Client: The site on this PqqD family protein from Lachnospiraceae mixes greasy helical surface with charged and polar groups. How can a nanobody cover the one while satisfying the other?

The target: METCRRVKIAVRRHVMYKRRERPYQKIKNDTRTLVLAGDQKSIIILNETAFVIWETCDGLNLRELVKKILELYKLPEEEYQATIENDCQNILTYLAENGLIKEYH

The starting nanobody: QVQLVESGGGLVQPGGSLRLSCAASRSIFLFSDMGWYRQAPGKERESVASHYGLTRTDYADSVKGRFTISRDNAKNTVYLQMNSLKPEDTAVYYCTTTDFYVEEISWGQGTQVTVSS

The predicted pose of the binder on its target:
Amino acid sequence: METCRRVKIAVRRHVMYKRRERPYQKIKNDTRTLVLAGDQKSIIILNETAFVIWETCDGLNLRELVKKILELYKLPEEEYQATIENDCQNILTYLAENGLIKEYH
Amino acid sequence: QVQLVESGGGLVQPGGSLRLSCAASRSIFLFSDMGWYRQAPGKERESVASHYGLTRTDYADSVKGRFTISRDNAKNTVYLQMNSLKPEDTAVYYCTTTDFYVEEISWGQGTQVTVSS
């Protein structure tokens, strides 16, 4: 059995997220936010929920973030946990790719 | 990208009701924004109703209290319930969706709604 794969999976479960400060501007009369990406050249657009996740994820792992999102939106954990976890992971991946967050251990 | 197909349009008398449906070709993120736009002949396309993520809805002033946007994530479908229809609601109605990073808006082909005596 491959012990090395099991160790890699355990390490991923402890991944934490660090929010990076980036210049941003809320679009007037809109729910969207313009953000200067980590390359300091690209402008990306976040919807309201992606912005909330960016503001909330600092110092959390995925499990903790999902719990905060469930509480913030007053959603039953049993019904929504798996779907929110998947969507949070997709948003966090996008934020990391654009230098708005970084992963650490 | 995602394909959107609207249905449920038709001819209805003033005061009547219609329910528009918008089926997506794939699962839509729970956090995606969704909306309905309309365009009447000779006029610019205008926003009618929006559903922002999980909790917020917004409506054009001309339809508040008469129209309701909703979504069924299990069916990958967005709805527009239109009540107390008026002749000025006559238009082609388009469904939209955007992912959380809002780089591209997907549009349907539209469904005609005609309100006439």

Consultant: It needs to match shape and polarity together. Every structure and effect here is predicted, and none rests on a binding measurement. Numbering runs sequentially along each chain, with no antibody scheme. Each round alters the reference, meaning the best design so far.

Client: Is G to S at position 53, in the binder's CDR2, predicted to be an improvement?

Consultant: Yes, an improvement, and it becomes the reference. Glycine only grazes the target's T49, while serine brushes both E48 and T49. A small polar side chain may suit that spot, though such light contacts explain little.

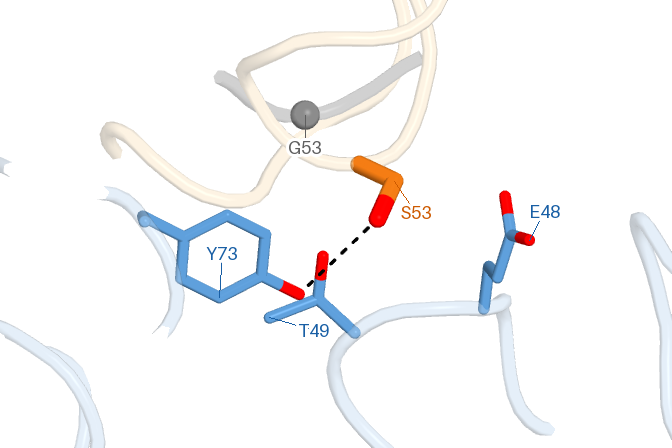
G to S at position 53 beside target E48, T49 and Y73, with the old side chain gray, the new one orange and target residues blue. In every panel, a dashed line is a polar contact in that particular model; the discussion ignores those that don't recur across predictions.

Client: Does D to Y at position 33, in CDR1, make a tighter or a looser binder?

Consultant: Far looser, by prediction. The aspartate forms a salt bridge with the target's R32 and a hydrogen bond with its N47. With tyrosine, no reliable binding arrangement emerges, perhaps because a bulky neutral ring cannot replace a compact acid.

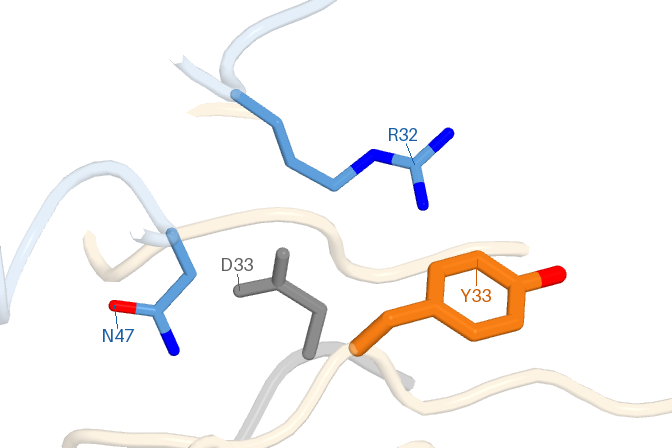
D to Y at position 33, with target R32 and N47.

Client: Can F to L at position 100, in CDR3, be regarded as beneficial?

Consultant: No, it is predicted to be detrimental. Phenylalanine rests against the target's A50, N90 and I91 and makes a backbone hydrogen bond with N47. Leucine keeps only I91, so the broad ring seems necessary to span this patch.

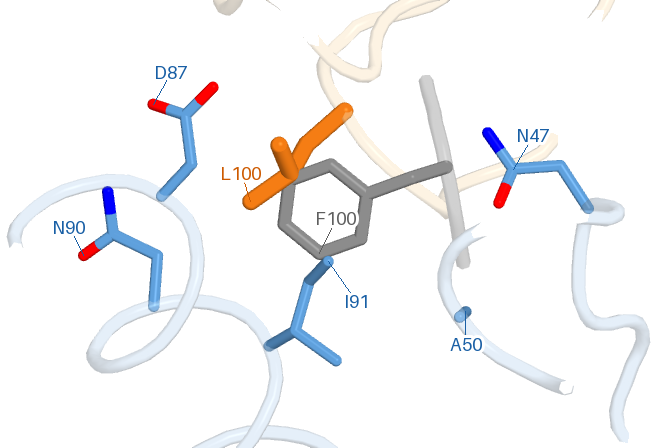
F to L at position 100, with target N47, A50, N90 and I91.

Client: Would S to R at position 53 be a gain or a loss?

Consultant: A large predicted loss. Serine sits lightly against the target's E48 and T49, whereas arginine leaves the complex without a dependable pose. Despite the nearby acid, there is probably room only for something small.

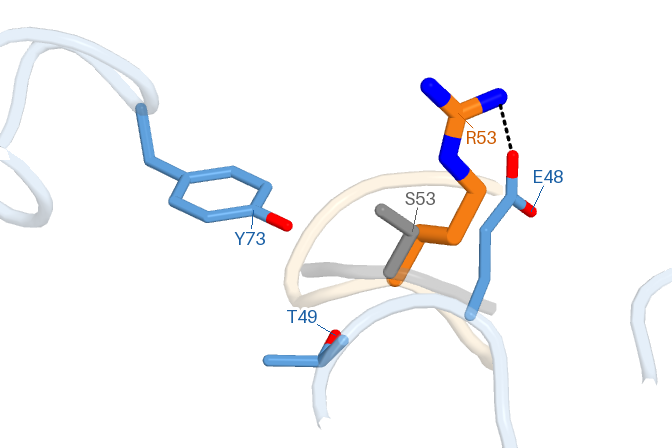
S to R at position 53, with target E48, T49 and Y73.

Client: Imagine the reference with only F to W at position 31, in CDR1. How would its affinity compare?

Consultant: Lower, as modelled. Phenylalanine nestles among the target's T49, I53, I69, I84, D87, C88 and I91. Tryptophan keeps the backbone hydrogen bond to N47 but lies against D87, N90 and I91, suggesting it is too large for the mostly hydrophobic pocket.

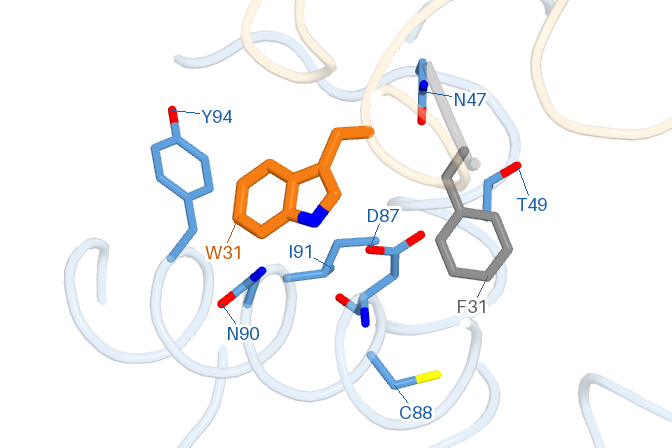
F to W at position 31, with target N47, T49, D87, C88 and I91.

Client: Is V to L at position 102, in CDR3, expected to improve on the reference?

Consultant: No, a predicted step backward. Valine's backbone hydrogen-bonds to that of the target's I45, while leucine holds no lasting contact. Valine favors extended backbones, which may help it pair with this target strand.

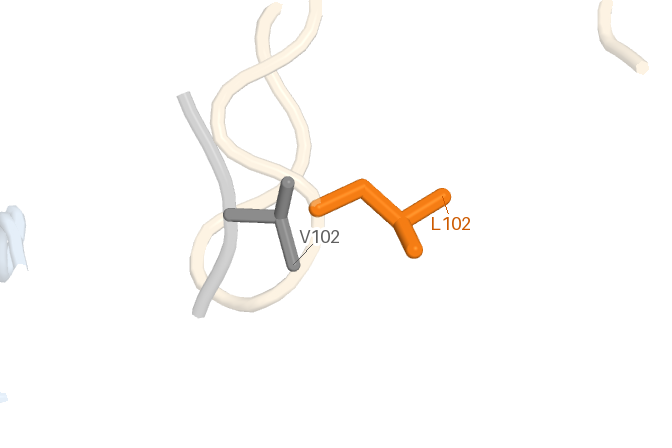
V to L at position 102, with the old binder laid onto the new pose and no target residue close enough to draw.

Client: Is the binder tighter or looser with Y to N at position 101, also in CDR3?

Consultant: Tighter in the prediction, so the change joins S53 in the reference. Both side chains lean on the target's Y94, and the binder's F100 loses touch with N90. The contacts don't explain the gain.

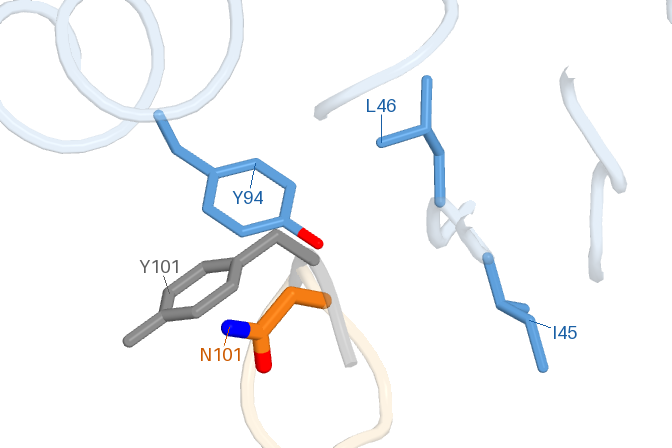
Y to N at position 101, with target I45, L46 and Y94.

Client: Is D to R at position 58, in CDR2, beneficial?

Consultant: No, it is computed to be detrimental. Aspartate skims the target's N29 and T31, and arginine settles against D30. Meanwhile the binder's D33 loses its salt bridge, and its S53 and R56 lose hydrogen bonds to T49 and N29. The new contact apparently unsettles more valuable ones.

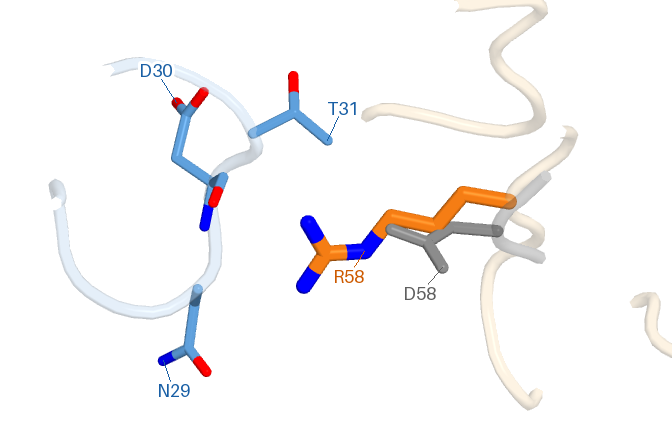
D to R at position 58, with target N29, D30 and T31.

Client: Would D to Q at position 33 be a gain or a loss?

Consultant: A large loss, as predicted. Aspartate's links to the target's R32 and N47 give way to no trustworthy pose. Glutamine and tyrosine are both neutral and larger than aspartate, so charge, compactness or both may matter.

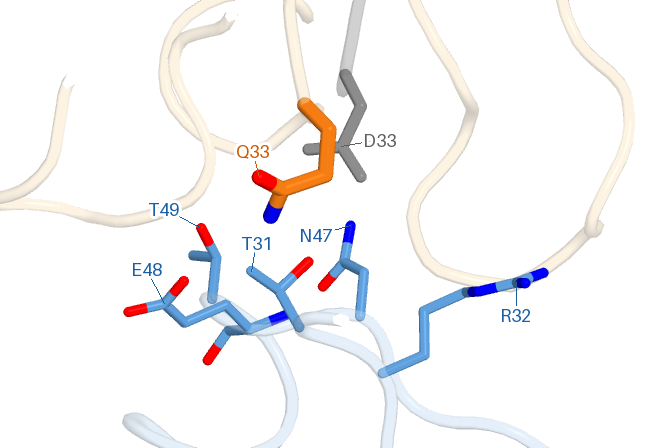
D to Q at position 33, with target R32, N47 and E48.

Client: Imagine only I to S at position 28, in CDR1. How would affinity compare?

Consultant: Predicted affinity is much higher, and this becomes the reference. Isoleucine has no stable target contact, and serine merely grazes the target's D87, but the neighbors shift. The binder's L30 gains Y73 and L75, and its F31 gains Y73. In exchange, its F29 leaves D87 and N90, and L30 drops a hydrogen bond to D87. The benefit probably comes from the loop resettling onto hydrophobic surface.

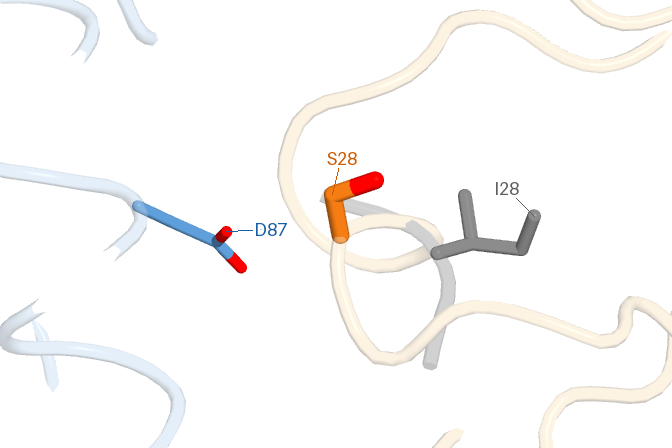
I to S at position 28 near target D87, with the old binder laid onto the new pose.

Client: Is T to R at position 98, in CDR3, predicted to be an improvement?

Consultant: No, a step backward. Threonine makes no persistent target contact, while arginine presses against the target's R32, where like charges presumably repel. The binder's L30 also loses L75, and its L54 and R56 lose hydrogen bonds to E48 and N29.

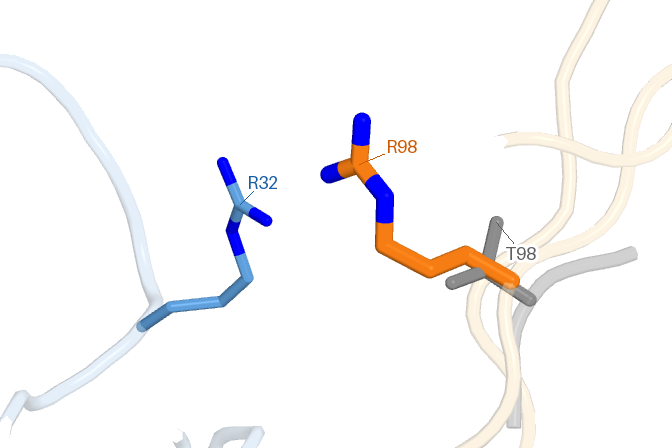
T to R at position 98, with target R32.

Client: Does E to R at position 103, in CDR3, bind tighter or looser?

Consultant: Much looser, according to the prediction. Glutamate just reaches the target's Y94, and arginine has no regular partner. The binder's L30, L54 and R56 lose the same contacts as in the previous round. Charge reversal may disturb the whole pose, since the local contact hardly explains so large an effect.

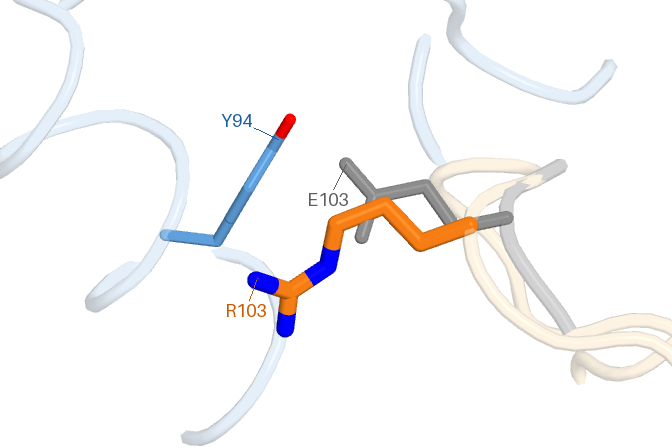
E to R at position 103, with target Y94.

Client: Can D to G at position 99, in CDR3, be considered beneficial?

Consultant: No, it is predicted to be inconsequential, and the reference stands. Either residue only brushes the target's N47, so this acid seems to contribute little.

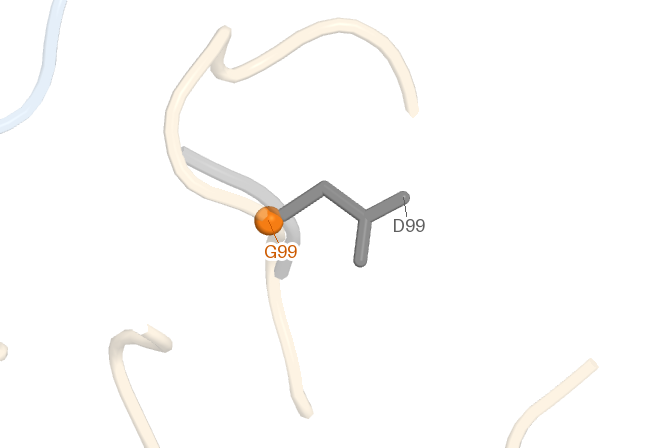
D to G at position 99, with no target residue close enough to draw.

Client: Would S to E at position 27, in CDR1, be a gain or a loss?

Consultant: Neither, as modelled, so serine stays. Glutamate gives up serine's contact with the target's T83, while the binder's E103 gains a hydrogen bond to Y94. These may offset each other, or both may be minor.

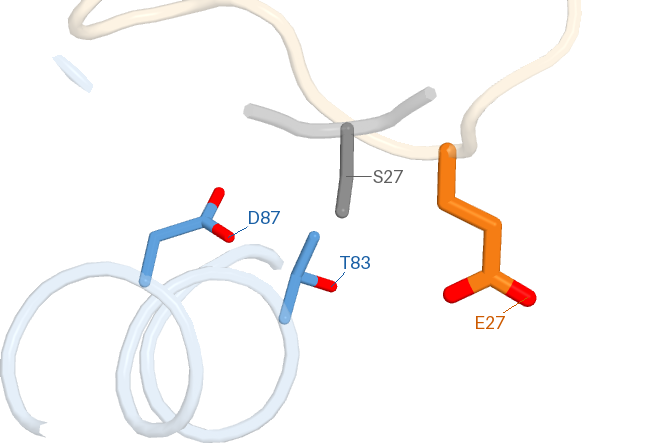
S to E at position 27, with target T83 and D87.

Client: Imagine only L to A at position 54, in CDR2. Where would affinity stand?

Consultant: Below the reference, by prediction. Leucine lies against the target's E48, L72 and Y73, and its backbone hydrogen-bonds to E48. Alanine scarcely reaches E48 and Y73, and the binder's F31 and S53 lose contacts with Y73. It is probably too short to cover this patch.

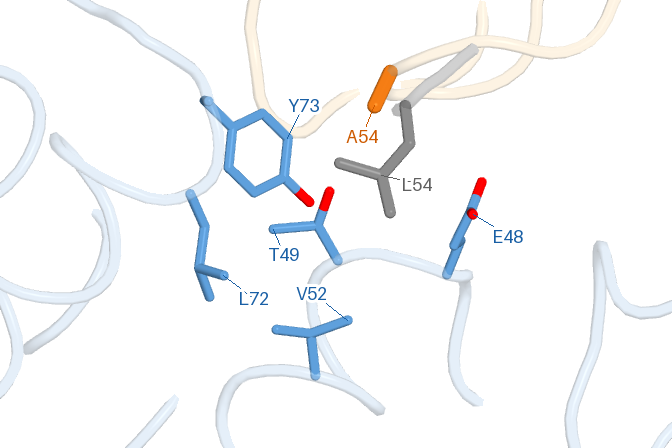
L to A at position 54, with target E48, L72 and Y73.

Client: Is L to S at position 54 predicted to be an improvement?

Consultant: No, a large step backward. Serine touches and hydrogen-bonds to the target's E48 but gives up L72 and Y73. The binder's L30 also loses Y73, and its S53 loses hydrogen bonds to T49 and Y73. Together with alanine, this suggests the position needs hydrophobic bulk, which a hydrogen bond does not replace.

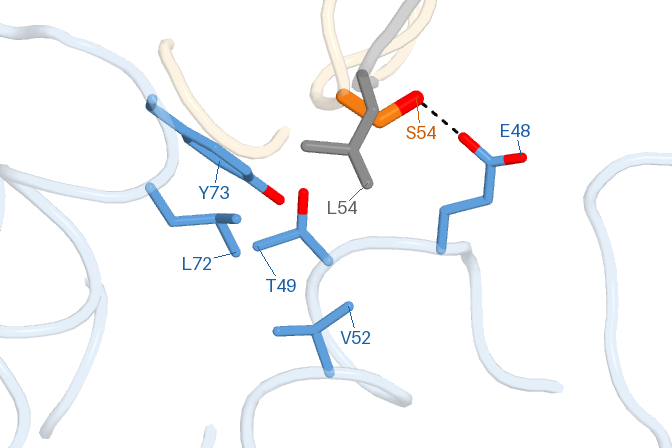
L to S at position 54, with target E48, L72 and Y73.

Client: Which design is best overall?

Consultant: The one combining G to S at position 53, Y to N at position 101 and I to S at position 28. It is predicted to bind far better than the start, with a confidently modelled interface.

Its sequence: QVQLVESGGGLVQPGGSLRLSCAASRSSFLFSDMGWYRQAPGKERESVASHYSLTRTDYADSVKGRFTISRDNAKNTVYLQMNSLKPEDTAVYYCTTTDFNVEEISWGQGTQVTVSS

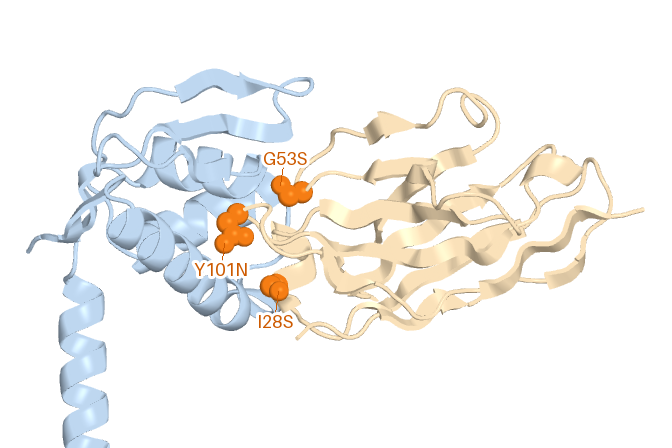
The whole final complex, with the target pale blue, the binder pale orange and side chains that differ from the start as orange spheres.

Client: What does this target want from a binder?

Consultant: The predictions favor a hydrophobic center with closely fitted polar partners. The binder's F31 fills the pocket lined by the target's I69, I84, C88 and I91, and its F100 covers A50, I91 and Y94. Its L30 and L54 gather around the target's Y73, and its V102 lies against I45.

On the polar side, they favor a compact acid at binder position 33 facing the target's R32, and serine at 53, which hydrogen-bonds to T49 in the final model. The binder's R56 pairs with E48, though no round tests it. Serine at 28 and asparagine at 101 do better than the larger originals, E103 is worth keeping, and positions 27 and 99 tolerate the changes tried.

The predictions disfavor larger residues at binder positions 31, 33, 53 and 102, smaller ones at 54 and 100, and arginine at 53, 58, 98 or 103, even where a target acid lies nearby.